User: The target is large ribosomal subunit protein uL18, from bacteria.

Target sequence: MKKQEEKRLRLVVFRSNKYISAQIVDDEKQLTLVGVSEKDLAKNKEKATKSARAALVGEILAAKALKKGLKKIRFDRRGYRYHGRIKALAEAARKGGLDF

Starting minibinder: MSERELIDIIINLQNIYNRILRRVERLKREARRERDGEERRAIEDYIDDLEDILEDIQDDIMDFRRELRRVRAQ

Structure prediction before any mutation:
């Protein structure tokens, strides 16, 4: 009997000109399990590069995910190229313990 | 959750904590060098947000350490 492929939760990124955010979603339940938005941090974004702030978002997301026992995810860059802020967020999340 | 999984979570959270703490330490040095009072206060506000995040992570680490002790006692 063929086993259906293991489903991974989806780490989805959202990028605007000024901010980046990310969520981990369960597509089967249509439920956001954790999320982090750069806009929710203080407005002192001018003292760090956009990539450094994106890395912080990834670190916080990883910490929130680990609190819920989430580890295996699928990275969904939503058509963005894997570089710059997208890469910084993803690398920080992976370094924080998420498996993708 | 297994003992190994709990240990891995704790280690990863400690590493995240340490990376954010190093960022806070750098920002504190920048705040001390900033002569513009408005800019210095903005840096200090950002530090405060990061320290709140550090407090939350430390609480989570302690919760997972408590759970690890429970698993080891079984």
């Amino acid at each position: 009997m063929k086993k259906q492929e293991e489903k991974r939760l989806r780490l989805v990124v959202f990028r605007s000109n000024k901010y980046i955010s990310a969520q981990i979603v369960d597509d089967e339940k249509q439920l956001t399990l954790v999320g982090v938005s750069e806009k929710d941090l203080a407005k002192n974004k001018e003292k760090a590069t956009k990539s450094a702030r994106a890395a912080l978002v990834g670190e916080i997301l990883a910490a929130k995910a680990l609190k819920k026992g989430l580890k295996k995810i699928r990275f969904d860059r939503r058509g963005y190229r894997y570089h710059g802020r997208i890469k910084a967020l993803a690398e920080a999340a992976r370094k924080g313990g998420l498996d993708f | 959750m297994s003992e190994r999984e709990l240990i891995d979570i704790i280690i990863n959270l400690q590493n995240i904590y340490n990376r954010i703490l190093r960022r806070v330490e750098r920002l504190k040095r920048e705040a001390r060098r900033e002569r513009d009072g408005e800019e210095r206060r903005a840096i200090e506000d950002y530090i405060d947000d990061l320290e709140d995040i550090l407090e939350d992570i430390q609480d989570d680490i302690m919760d997972f350490r408590r759970e690890l002790r429970r698993v080891r006692a079984q």

All structures and outcomes here are computed predictions, with no experimental confirmation.

With this binder as the template, is E39G plus I43V a favourable change for binding?

Model: No, it is predicted to be strongly unfavourable. Binder E39 forms a salt bridge with target K47, and I43 rests against the same lysine. The swaps remove a charge, shorten a side chain and may loosen the second helix, but the mutant has no reliable pose to check.

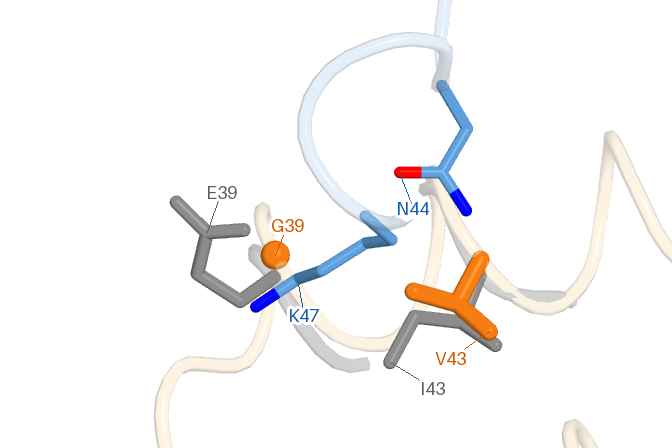
E39G and I43V overlaid on the template pose near target N44 and K47, with old side chains gray, new ones orange and target residues blue. In every panel, a dashed line is a polar contact in that particular model; a bond that most other predictions lack is treated as absent in the text.

User: Is N12Q with F64E an improvement or a regression?

Model: A predicted regression. Binder N12 lies against target G96, and binder F64 against target K67. Glutamate could in principle pair with that lysine, but no dependable pose supports this.

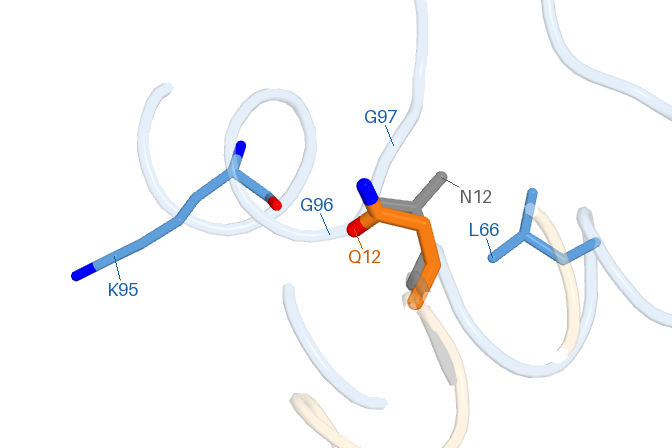
N12Q near target L66, G96 and G97.

User: I'm considering ordering Y46F. Does it bind better or worse?

Model: Better, by prediction, and it becomes the template. On the binder's second helix, Y46 touches target L56, whereas F46 also reaches L41, N44 and E46. Shedding the hydroxyl probably lets the ring settle against the two leucines.

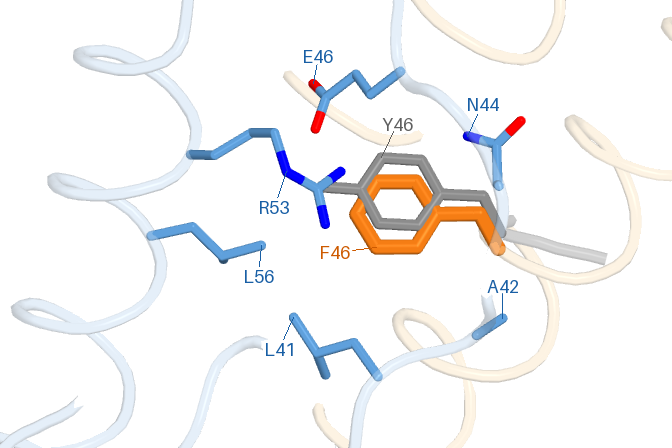
Y46F among target L41, N44, E46 and L56.

User: Is N12Q with F46Y favourable?

Model: No, predicted binding drops. Binder residue 12 trades target G96 for L66 and G97, while the restored tyrosine keeps target L41, N44 and E46 but loses L56. Undoing the previous gain likely contributes, though the share of N12Q is unclear.

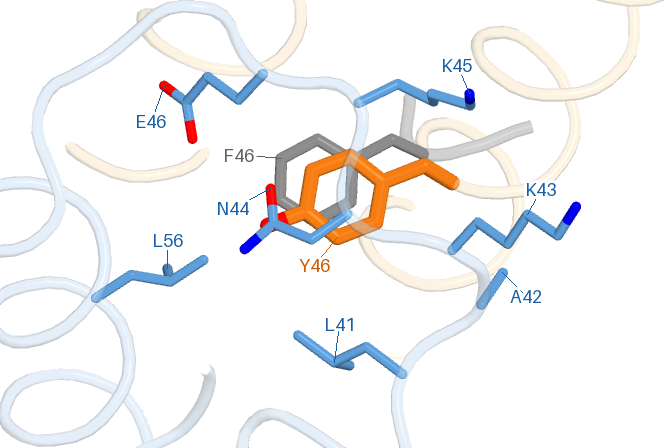
F46Y beside target L41, N44, E46 and L56.

User: Does F46N with F64W improve on the template or fall behind?

Model: It falls far behind in the predictions, with no trustworthy pose. Small, polar asparagine probably cannot replace the ring against target L41 and L56, and tryptophan adds bulk by target K67. Either swap could be responsible.

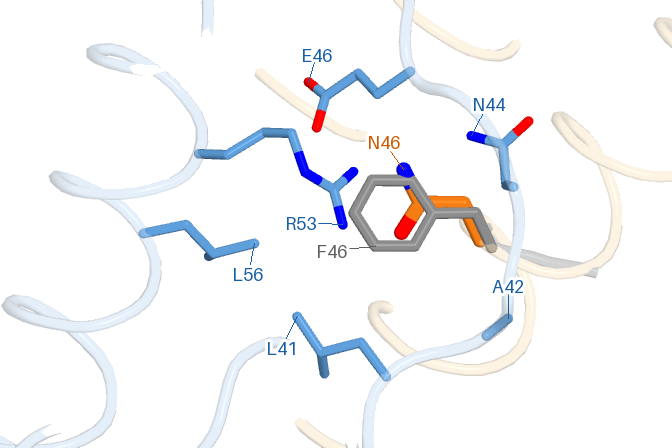
F46N overlaid on the template pose near target L41 and L56.

User: Would I16Y bind better or worse?

Model: Much worse, as modelled. I16, on the binder's first helix, nestles among target E59, A62, A63 and G96. The mutant cannot be placed reliably, but such small residues suggest a close approach with little room for tyrosine.

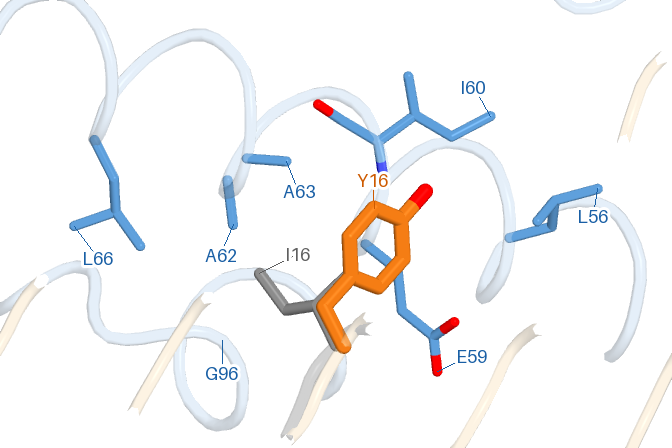
I16Y overlaid on the template pose among target E59, A62, A63 and G96.

User: Is D45H with F64Y a favourable change?

Model: No, expected binding falls sharply. Binder residue 45 only grazes target A42 either way. Binder Y64 replaces packing against target K67 with hydrogen bonds to the backbone of L66 and K67, and binder D60 loses its salt bridge to K67. The new bonds may not repay that loss.

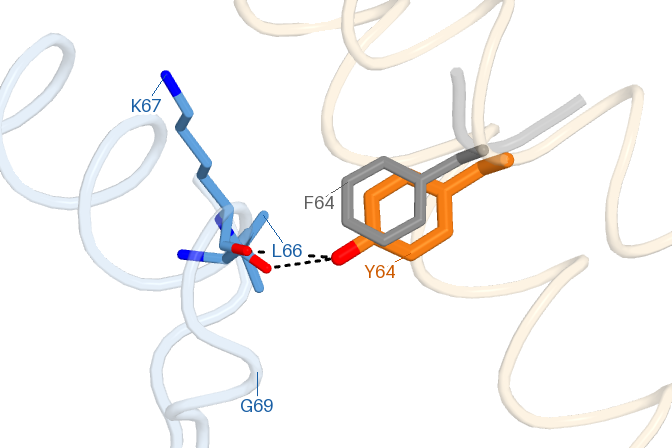
F64Y beside target L66, K67 and G69.

User: Is L21K with I43L an improvement or a regression?

Model: A predicted improvement, and both swaps join the template. Binder residue 21 has no lasting target contact before or after. I43 has none in the outgoing template, while L43 just brushes target K45 and E46. Such faint contacts hardly explain the gain.

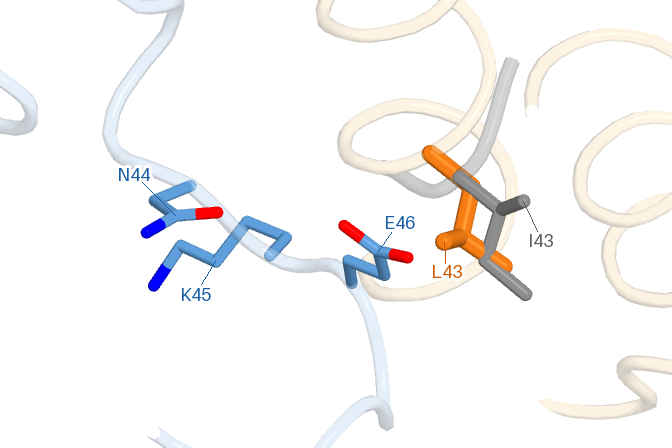
I43L near target N44, K45 and E46.

User: If I order R19I with D45L, should I expect better or worse binding?

Model: Expect much worse. Binder R19 forms a salt bridge with target E59 and lies against K95 despite their like charges, while binder D45 merely skims target A42. Isoleucine cannot keep the bridge, a plausible cost, though the mutant's pose is uncertain.

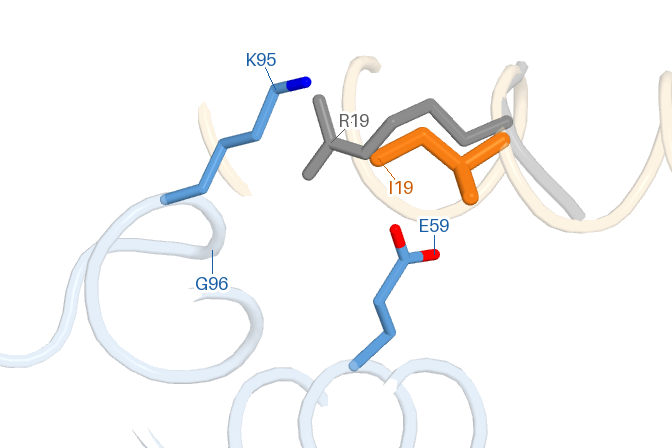
R19I overlaid on the template pose near target E59 and K95.

User: Is R19Q with L43Y favourable?

Model: No, it is computed to be highly unfavourable, with no convincing pose. Glutamine is polar but also lacks the charge to pair with target E59. Tyrosine might additionally crowd the target loop at K45 and E46.

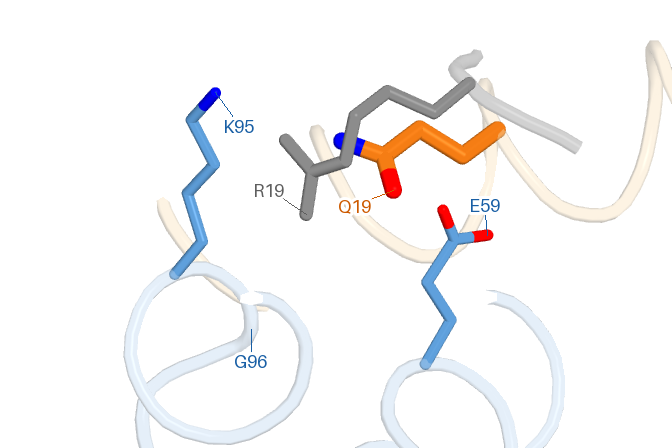
R19Q beside target E59, K95 and G96.

User: Is F46R with F64W a step forward or back?

Model: A large predicted step back, without a credible pose. Arginine brings charge to where binder F46 meets target L41 and L56, probably a poor match despite target E46 nearby. The effect of tryptophan beside target K67 again cannot be separated.

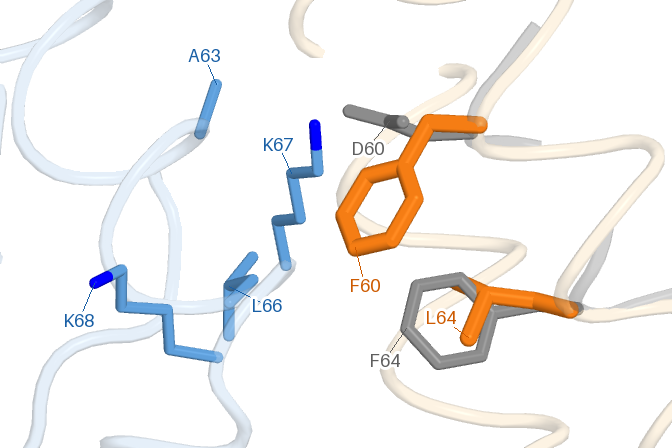
D60F and F64L overlaid on the template pose near target L66 and K67.

User: Does F46Y with D60F bind better or worse?

Model: Far worse, by prediction, and its placement is unresolved. The hydroxyl already disfavoured near target L56 returns, and phenylalanine cannot replace the salt bridge from binder D60 to target K67.

Two mutants before this one, ahead of F46R with F64W, comes D60F with F64L, which is also predicted to be far worse than the same template and has no reliable pose. Binder D60 and F64 both lean on target K67, so removing the charge and the neighbouring ring probably weakens the hold on that lysine.

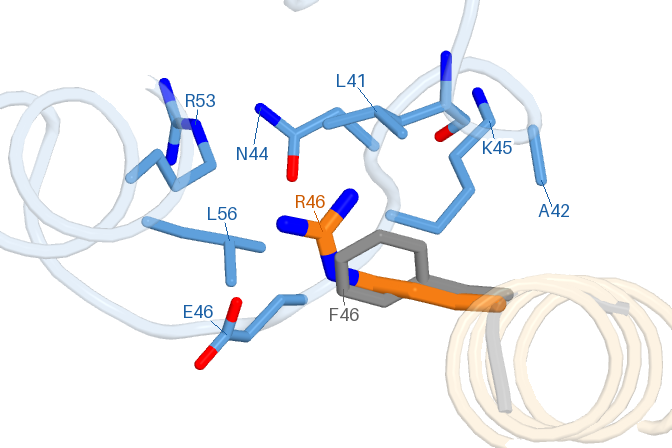
F46R overlaid on the template pose among target L41, E46 and L56.



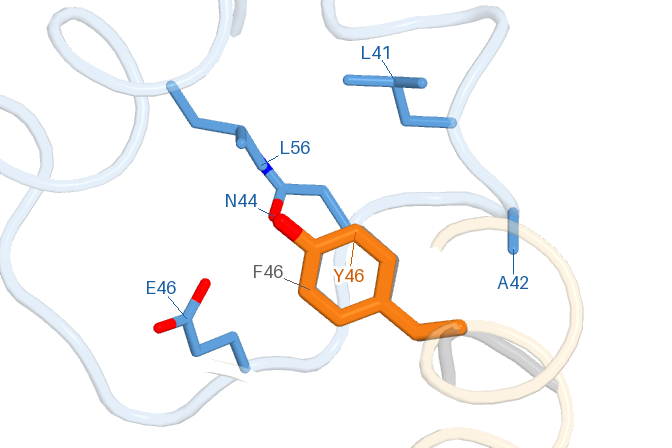
F46Y overlaid on the template pose near target L41, N44 and L56.

User: Is D49N with Q58K an improvement or a regression?

Model: A predicted improvement, so the template takes both. Binder D49 hydrogen-bonds to the backbone of target A42, whereas N49 only brushes target D40 and L41. Binder residue 58 makes no stable contact either way. Removing a negative charge near target D40 may help, but the contacts leave the cause open.

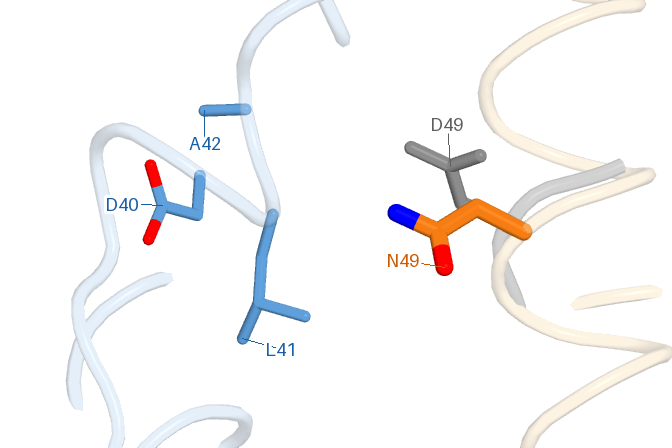
D49N beside target D40, L41 and A42.

User: Would N12T with E34Y bind better or worse?

Model: Modelled binding drops steeply, leaving no dependable pose. Tyrosine forfeits the salt bridge from binder loop residue E34 to target K47. Branched threonine may also fit less well than asparagine against target G96 and G97.

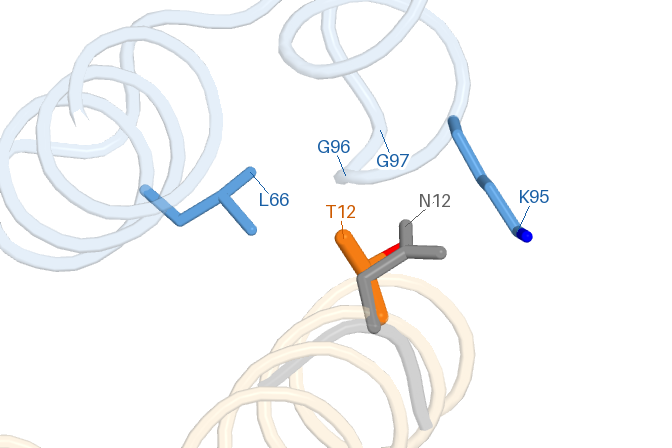
N12T overlaid on the template pose near target G96 and G97.

User: Is D45T favourable?

Model: It is predicted to be neutral, so the template keeps D45. Neither side chain holds a contact with the target, which probably explains the tolerance.

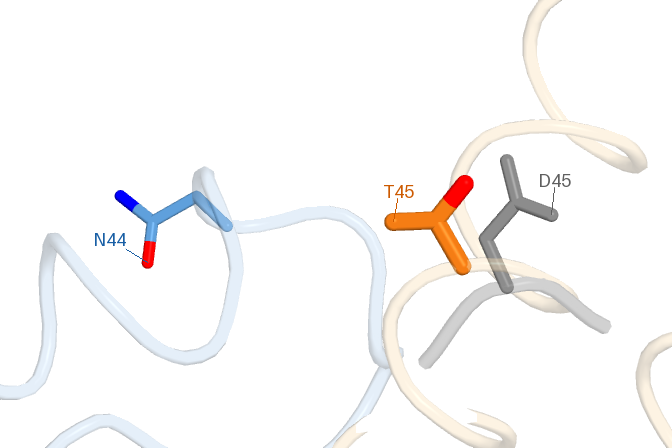
D45T near target N44.

User: Is K21L with L27F an improvement or a regression?

Model: A large computed regression. Binder residue 21 stays out of contact, while residue 27 moves from target E46 to A48 and L56. Binder N12, R19 and I20 gain contacts with target L66, the K95 backbone and E59, respectively. However, binder R23 loses its salt bridge to target E46 and its hydrogen bond to the A52 backbone, and binder E30 leaves target K47. The larger ring may shift the first helix.

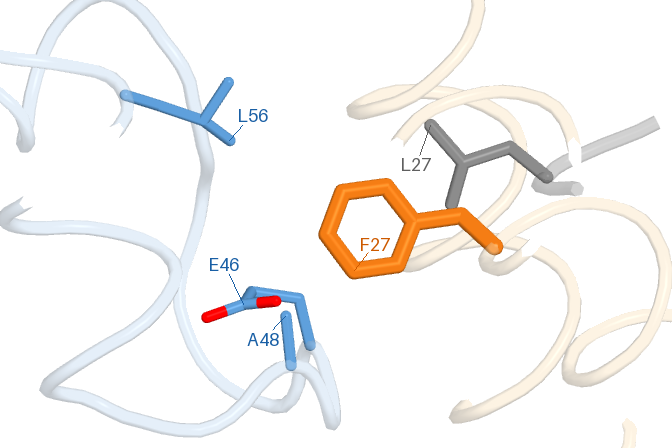
L27F beside target E46, A48 and L56.

User: Does N12Y with L13Y bind better or worse?

Model: Much worse in the predictions, with no clear pose. Binder N12 sits against target G96 and G97, and binder L13 against target A63 and L66. Two tyrosines are probably too bulky here.

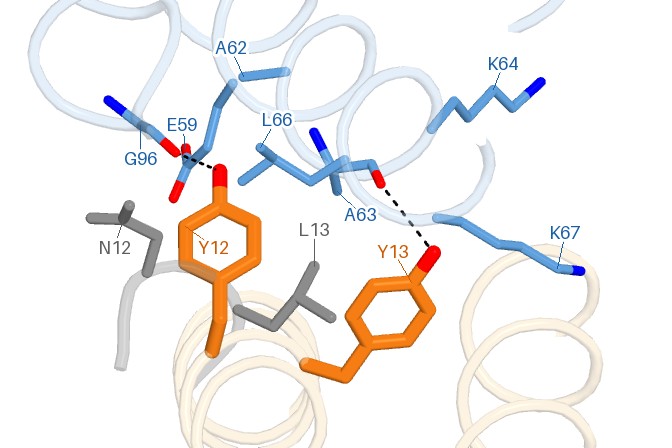
N12Y and L13Y near target A63, L66 and G96.

User: Which design ranks best overall?

Model: The one carrying L21K, I43L, Y46F, D49N and Q58K, predicted to bind far better than the start: MSERELIDIIINLQNIYNRIKRRVERLKREARRERDGEERRALEDFIDNLEDILEDIKDDIMDFRRELRRVRAQ

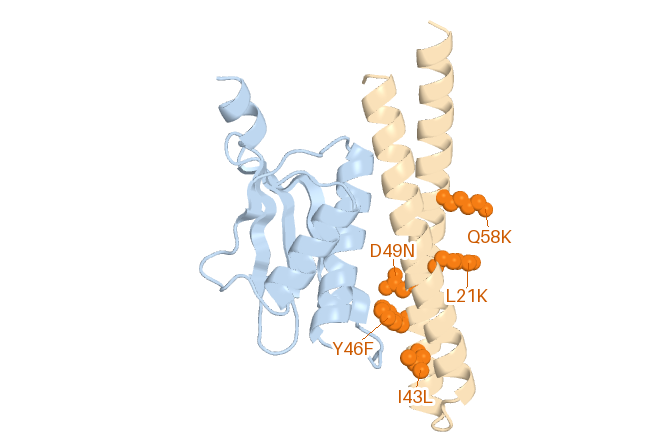
The final complex, with the target pale blue, the binder pale orange and side chains that differ from the start as orange spheres.

User: What does this target want from a binder?

Model: The predictions favour a nonpolar face, with binder I9, L13, I16, I20, L50, I53 and I57 covering target L56, I60, A62, A63 and L66. Single swaps give the clearest evidence: isoleucine over tyrosine at binder position 16, and phenylalanine over tyrosine at 46.

Around that face, the modelled interface pairs opposite charges: binder D8 with target K71, R19 with E59, R23 with E46, E34 with K47 and D60 with K67. Paired swaps suggest keeping binder R19, E34, D60 and F64, and avoiding aromatic bulk at 12, 13 and 27 or polar side chains at 46. Binder K21 with L43, and N49 with K58, are favoured as pairs, although they make little contact with the target.